# Side-chain swaps in a minibinder against a bacterial zinc-ribbon protein

The starting design is a 90-residue helical minibinder that lays its first helix against a largely helical surface of the target, a bacterial zinc-ribbon domain-containing protein.

Target sequence: MDDKVKELLDRIRSTAADAADAAAGTARVAGKRAGQMVDVAKLNVQLFDLSGEYNDVLRQLGEVMYQTHKGESQDEEKIAGLLTQADELSGKIAELRERIAALRQSRTCPNCGAVCGKDDQFCRRCGGSL

Starting binder: GPEEEAEAILAGAIIIILIVDSIDRMIEAYEKGKVSAEEVIERLRDLLEFLESNEEMRRAVPPLVEELKEVIKLLIEYYEKKKEEEEAAQ

A model of the two together, with the target as the first chain:
Amino acid sequence: MDDKVKELLDRIRSTAADAADAAAGTARVAGKRAGQMVDVAKLNVQLFDLSGEYNDVLRQLGEVMYQTHKGESQDEEKIAGLLTQADELSGKIAELRERIAALRQSRTCPNCGAVCGKDDQFCRRCGGSL
Amino acid sequence: GPEEEAEAILAGAIIIILIVDSIDRMIEAYEKGKVSAEEVIERLRDLLEFLESNEEMRRAVPPLVEELKEVIKLLIEYYEKKKEEEEAAQ
């Protein structure tokens, strides 16, 4: 990896940290709009991390399958553990994808704060115009 | 008001840090063989689209958004070359 790119990322992180520190004294901690933006970003980061773990589990299963093909002994406990991990990760990934899709297709009602569909004309809770 | 502007700056800055940390983990995952160049490119394009479409962030922290977009574009170019190398090695 180009060291220049890594240096640029570090500078961006440092500048962002300074900006966050400067803003924190004036900002209200419980701002709803700001919190929603951060929540979507957190879900996307979690999805990327879980996808990497899932691919790593599948890679390990592939290595075991190839070793079995070459006549090496199977570790039945290891295989069962990897399959269990794959099932768990697959489920979490699917759930995160649904949550992200719902947030991207949702909006907050300006009158009552209810979560509504992005294209809704009226709030499902209060009936207010969207 | 000044409090709403500060909230936007705080949120924007936090999101910038989250994205940089995610990019760092993405680079590491590629180097360890856990993800393909194509997976990294797809994710980087999603991040770029997020930054390009988020008008609130662009207004709140414009230099950070623009600088991060440029770094993401450089990384996409880098991984496009890696993808070509991977395909040629098959």
């Amino acid at each position: 990896m180009d060291d220049k790119v890594k240096e640029l990322l570090d500078r961006i992180r440092s500048t962002a940290a300074d900006a966050a520190d400067a803003a924190a004294g004036t900002a209200r901690v419980a701002g709803k709009r700001a919190g929603q933006m951060v929540d979507v970003a957190k879900l996307n980061v979690q999805l990327f991390d879980l996808s990497g773990e899932y691919n790593d589990v599948l890679r390990q299963l592939g290595e075991v399958m190839y070793q079995t093909h070459k006549g090496e002994s199977q570790d039945e406990e290891k295989i069962a553990g990897l399959l269990t991990q794959a099932d768990e990760l697959s489920g979490k990934i699917a759930e995160l994808r649904e949550r992200i899709a719902a947030l991207r297709q949702s909006r907050t009602c300006p009158n009552c704060g209810a979560v509504c569909g992005k294209d809704d004309q009226f709030c499902r809770r209060c009936g207010g115009s969207l | 008001g000044p409090e709403e502007e500060a909230e936007a700056i705080l949120a924007g800055a936090i999101i910038i840090i989250l994205i940089v940390d995610s990019i760092d983990r993405m680079i590491e995952a590629y180097e360890k063989g856990k993800v393909s160049a194509e997976e990294v490119i797809e994710r980087l394009r999603d991040l770029l689209e997020f930054l390009e479409s988020n008008e609130e962030m662009r207004r709140a922290v414009p230099p950070l958004v623009e600088e991060l977009k440029e770094v993401i574009k450089l990384l996409i170019e880098y991984y496009e070359k890696k993808k070509e190398e991977e395909e040629a090695a098959q």

Binder helix 1 presents isoleucines, leucines and alanines to the target's alanine-rich stretch from Ala16 to Ala27, and to a second stretch around Met37 and Ala41. Helix 4 covers the target's hydrophobic N-terminal region, including Met1, Val5, Leu8, Leu9 and Ile12, while helix 2 reaches target Phe48. Salt bridges, such as binder Asp21 to target Arg13, accompany this mostly nonpolar interface.

All structures here are predictions, and every effect on binding is computed from them rather than measured. Each step makes one swap in the baseline, the best design up to that point.

## Step 1: I15Q

With glutamine replacing Ile15 in binder helix 1, predicted binding is stronger. The isoleucine lies against target Met37 and Ala41. The glutamine keeps Ala41, leaves Met37 and hydrogen-bonds to target Asn44. Elsewhere, binder Arg43 takes over from Arg25 as the salt-bridge partner of target Asp49.

Reaching farther along the target helix plausibly helps, though the rearranged contacts may contribute too. I15Q enters the baseline.

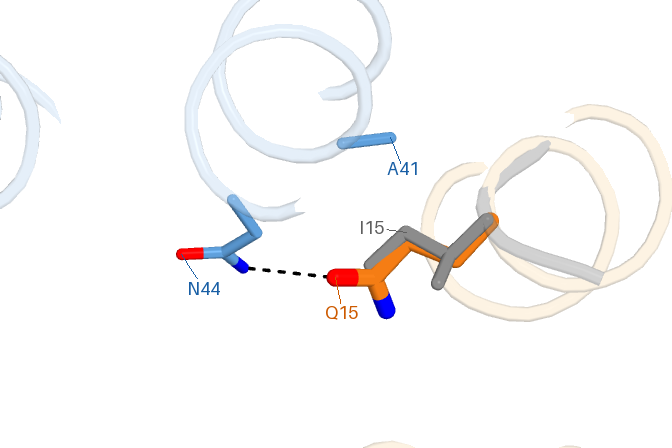
I15Q with the old binder laid onto the new pose, showing the old side chain in gray, the new one in orange and target Ala41 and Asn44 in blue. Dashes in these pictures mark polar contacts in a single prediction; the text follows the consensus of the predictions, so the two can differ.

## Step 2: I14A

Trimming the binder's neighboring Ile14 to alanine leaves predicted binding about the same. The isoleucine rests on target Ala41, which the alanine only grazes. The extra bulk seems to add little in this setting, but removing it gains nothing, so Ile14 stays.

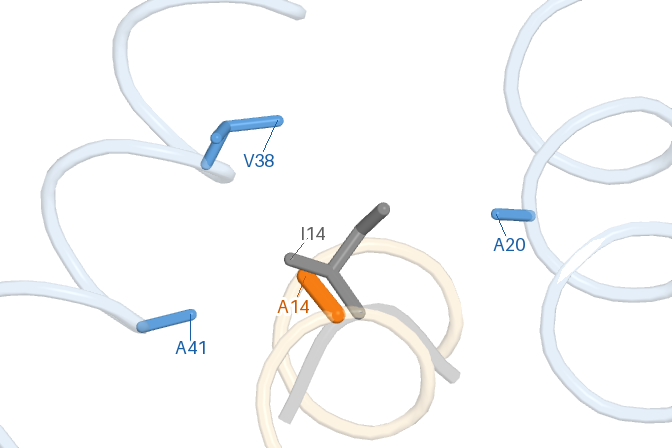
I14A beside target Ala20, Val38 and Ala41.

## Step 3: L75Y

Tyrosine in place of Leu75, on binder helix 4, scores level with the baseline. The ring keeps the leucine's contact with target Val5 and extends to target Leu9, while binder Leu74 also meets Val5. There is evidently room for an aromatic, but the added contact brings no clear benefit and the swap is dropped.

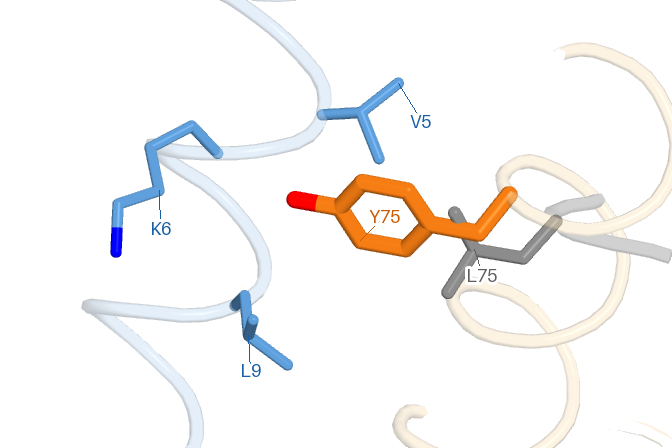
L75Y with target Val5, Lys6 and Leu9.

## Step 4: L68R

Changing Leu68 of binder helix 4 to arginine is predicted to destabilize the complex. The leucine sits against target Ile12. Arginine retains that contact and hydrogen-bonds to both the side chain and backbone of target Thr15, but the binder shifts. On helix 1, Ile9 loses target Ala23 and Leu10 loses target Ala20, each taking up a different partner.

A long, charged side chain probably fits this hydrophobic patch only by disturbing the wider packing, a cost the hydrogen bonds do not repay. The baseline keeps Leu68.

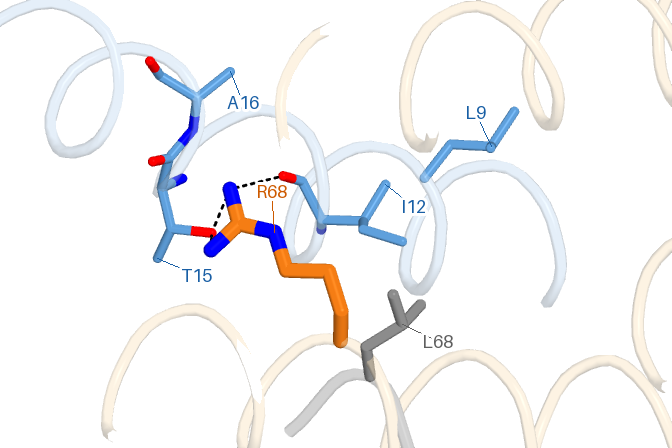
L68R among target Leu9, Ile12, Thr15 and Ala16.

## Step 5: Q15F

With phenylalanine at binder position 15, the design is expected to bind about as well as with glutamine. The hydrogen bond to target Asn44 disappears, and the ring lies across target Ala41 and Val45. Binder Ser22 also picks up a hydrogen bond to target Asp49.

The Asn44 bond is therefore replaceable. Glutamine and phenylalanine both reach the helical turn beyond Ala41, which may be their shared advantage over the original isoleucine. Gln15 remains.

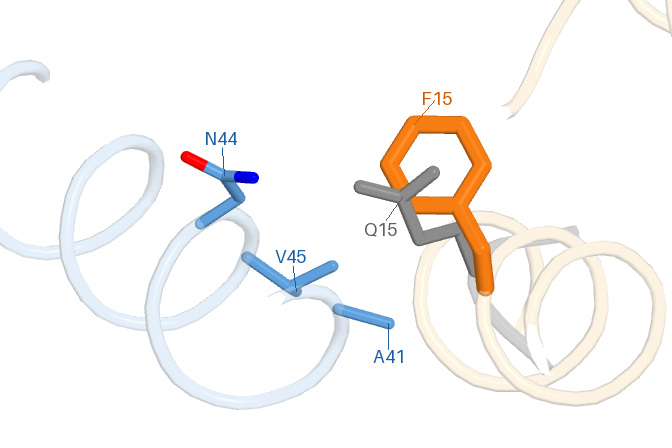
Q15F next to target Ala41, Asn44 and Val45.

## Step 6: D24W

Swapping Asp24 for tryptophan, late in binder helix 1, makes no real difference to predicted binding. The aspartate sits near the like charge of target Asp10. Tryptophan removes that pairing and leans on target Lys6 and Leu9. Both changes look favorable on paper, so the contacts do not explain the flat result. The swap is not kept.

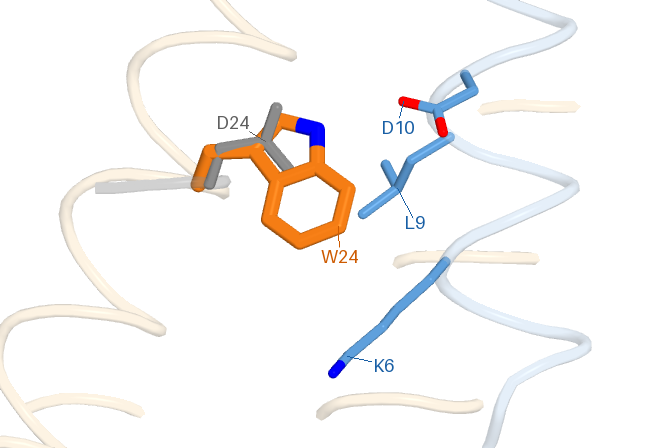
D24W with target Lys6, Leu9 and Asp10.

## Step 7: D21M

The design with methionine instead of Asp21, also in helix 1, is expected to be a weaker binder. The aspartate forms a salt bridge with target Arg13, whereas methionine finds no consistent partner. Farther away, binder Arg43 loses its contact with target Phe48.

The simplest reading is that the charge pair matters, and a neutral, greasy side chain cannot stand in for a carboxylate opposite arginine. Asp21 is retained.

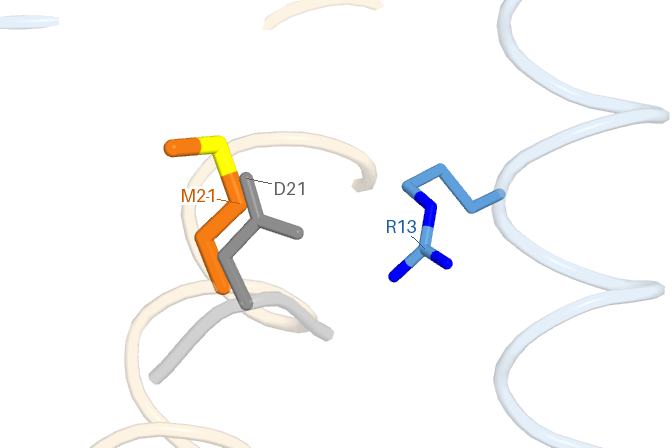
D21M and target Arg13.

## Step 8: E42Q

Converting Glu42 on binder helix 2 to glutamine scores on a par with the baseline. The glutamate has no lasting contact with the target, and the amide merely brushes target Arg59. This position seems too peripheral for its charge to matter, and the baseline is unchanged.

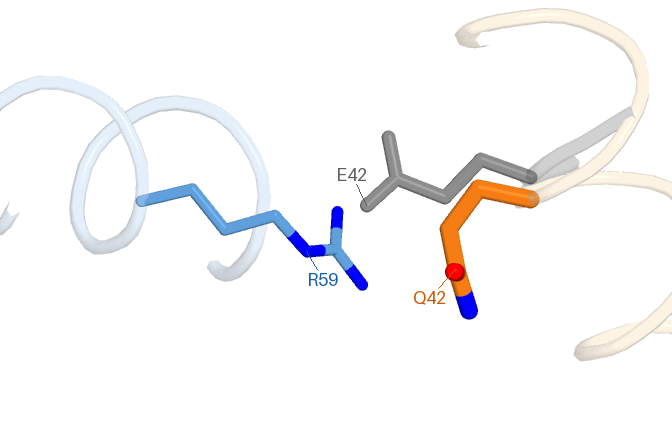
E42Q and target Arg59.

## Step 9: Y78S

Predicted binding holds steady when Tyr78 of binder helix 4 becomes serine. Tyrosine covers target Met1 and Asp2 and hydrogen-bonds to the latter, while serine scarcely reaches either. Chain ends are often mobile, which may be why contacts with the very tip of the target count for little. With no gain from the swap, Tyr78 stays.

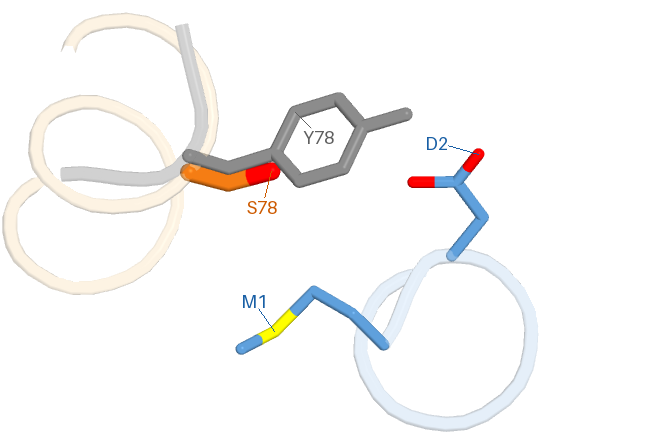
Y78S beside target Met1 and Asp2.

## Step 10: R43I

Isoleucine in place of Arg43, on binder helix 2, scores below the baseline. Arginine both lies against target Phe48 and forms a salt bridge with target Asp49, and isoleucine preserves only the Phe48 contact. The binder also moves, and among other changes its Glu7 loses a salt bridge to target Arg33.

The pairing with Asp49 may help hold the binder in register, although its loss cannot be separated from the effects of the shift. Arg43 is kept.

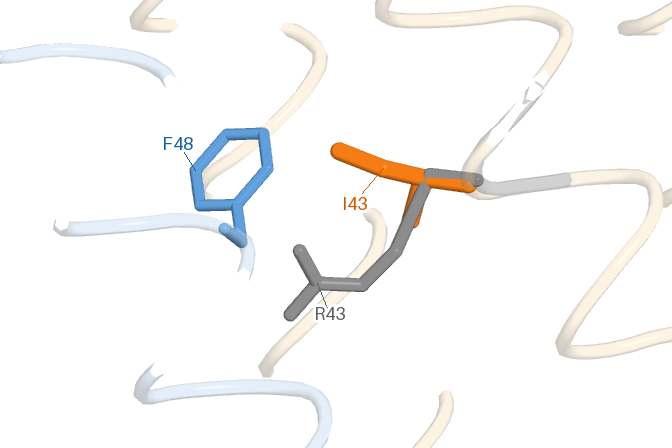
R43I near target Phe48, with the old binder superimposed on the new pose.

## Step 11: L64T

Replacing Leu64 in binder helix 4 with threonine is predicted neither to stabilize nor to destabilize the complex. Leucine nestles against target Ile12, Thr15 and Ala16, while the shorter threonine only skims Ile12 and Thr15. Binder Ile27 and Leu75 gain contact with target Met1, which may offset the loss. The baseline keeps its leucine.

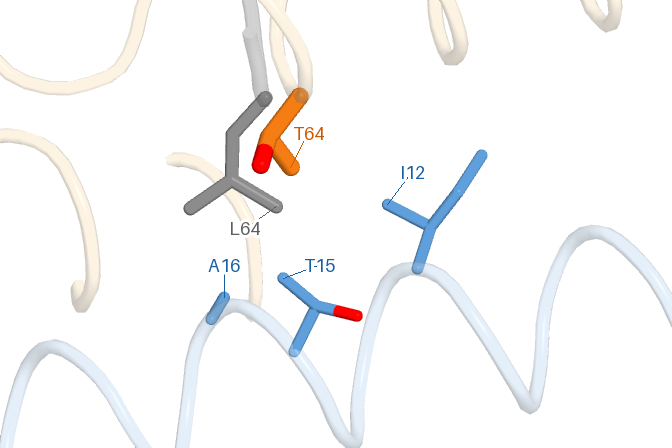
L64T with target Ile12, Thr15 and Ala16.

## Step 12: I19F

Phenylalanine for Ile19 in binder helix 1 scores about the same as the baseline. The isoleucine makes no regular contact with the target, whereas the ring reaches target Val45 and Phe48. Binder Ala6 meanwhile loses target Thr26. As at position 75, more hydrophobic contact does not by itself improve the prediction, and the swap is left behind.

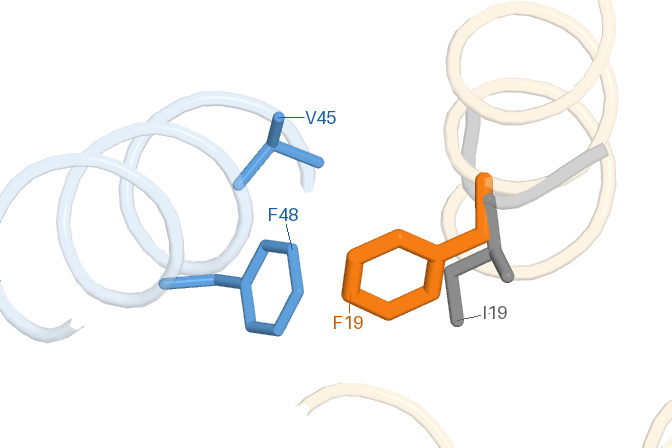
I19F alongside target Val45 and Phe48.

## Step 13: L74A

Shortening Leu74 of binder helix 4 to alanine has little effect on predicted binding. The leucine makes only glancing contact with target Leu8, and alanine loses even that. There is apparently little here to give up, and the baseline stands.

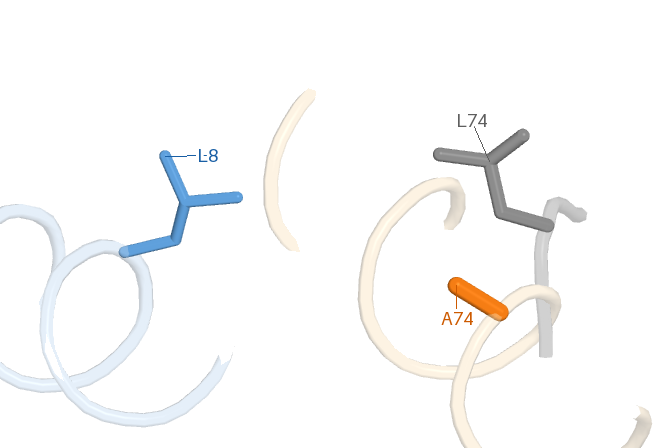
L74A and target Leu8.

## Step 14: A11V

With valine replacing Ala11 in helix 1, the design is expected to be a much stronger binder. Alanine contacts only target Met37, while valine spans Met37, Val40 and Ala41. Binder Ala13 gains target Ala19 and binder Ile27 gains target Met1, although binder Ala6 loses target Ala23 and Thr26.

The valine's partners lie on adjacent turns of one helical face. Its small, branched side chain probably fills the space between them that alanine leaves open, burying nonpolar surface with little loss of flexibility. A11V joins I15Q in the baseline.

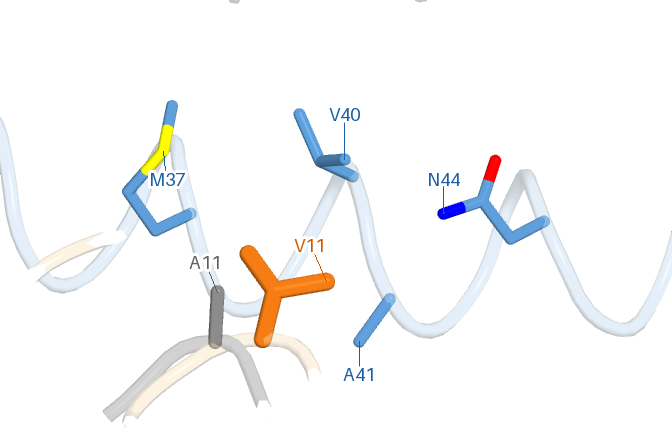
A11V among target Met37, Val40, Ala41 and Asn44.

## Step 15: E3D

Aspartate for Glu3, at the start of binder helix 1, scores alongside the new baseline. Glutamate lies against Arg28 in a target loop, while the shorter aspartate keeps the charge but just brushes target Ala27. The loop contact appears dispensable. The swap is not carried forward.

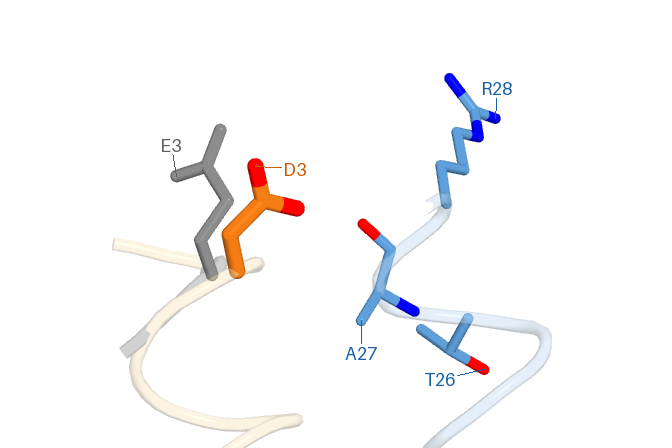
E3D near target Thr26, Ala27 and Arg28.

## Step 16: F50L

Predicted binding is essentially unchanged when Phe50 on binder helix 2 becomes leucine. Both side chains meet target Phe48, suggesting that an aliphatic surface serves as well here as an aromatic ring. Phe50 remains.

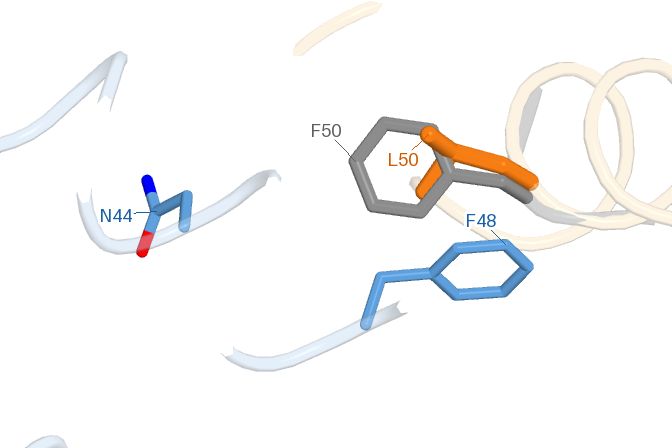
F50L with target Asn44 and Phe48.

## Step 17: L18D

Predicted binding is weaker with aspartate in place of Leu18, in the middle of binder helix 1. Leucine fits against target Lys42 and Val45, but aspartate hardly engages either, and binder Ala13 loses target Ala19.

A nearby lysine might seem to invite an acid, yet no salt bridge appears. The leucine probably uses the lysine's hydrocarbon stem and the valine as a nonpolar surface, which suits a short carboxylate poorly. Leu18 stays.

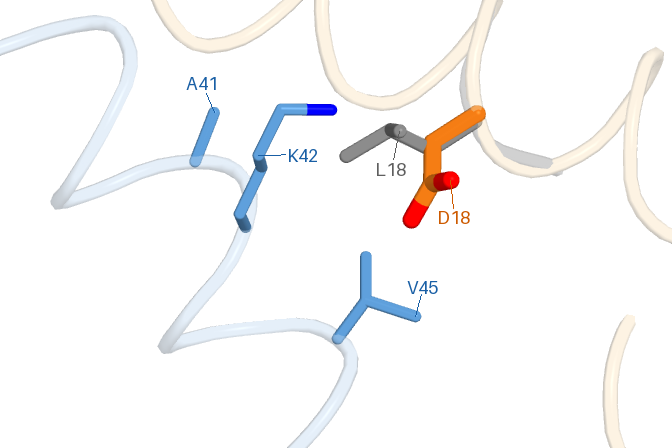
L18D beside target Ala41, Lys42 and Val45.

## The resulting design: I15Q and A11V

The best design overall carries I15Q and A11V. It scores far above the start, and its interface is predicted with confidence.

Final binder: GPEEEAEAILVGAIQIILIVDSIDRMIEAYEKGKVSAEEVIERLRDLLEFLESNEEMRRAVPPLVEELKEVIKLLIEYYEKKKEEEEAAQ

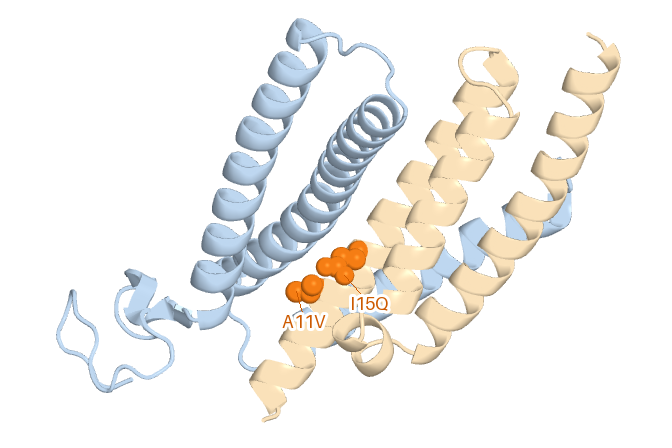
The whole final complex, with the target in pale blue, the binder in pale orange and the side chains changed by A11V and I15Q as orange spheres.

## What this target wants from a binder

The predictions favor a close fit between binder helix 1 and the target face running from Met37 to Val45. On the binder, that means a small branched hydrophobe at position 11, where valine gives the largest gain, and a nonpolar residue such as leucine at 18. At 15 they favor a side chain that reaches target Asn44 or Val45, with glutamine and phenylalanine doing about equally well.

They also favor keeping an acid at binder position 21 opposite target Arg13, arginine at 43 opposite target Asp49, and leucine at 68 against target Ile12. The swaps to avoid are those that trade these salt bridges for hydrophobes or put a charge into the packing at 18 or 68, even when new hydrogen bonds form.

Binder positions 3, 14, 50, 64, 74 and 78 each tolerate a smaller residue, at least one at a time, while aromatics at 19, 24 and 75 add contact without predicted gain. The models appear to reward a side chain that matches its patch in size and polarity more than one that simply touches more of the target.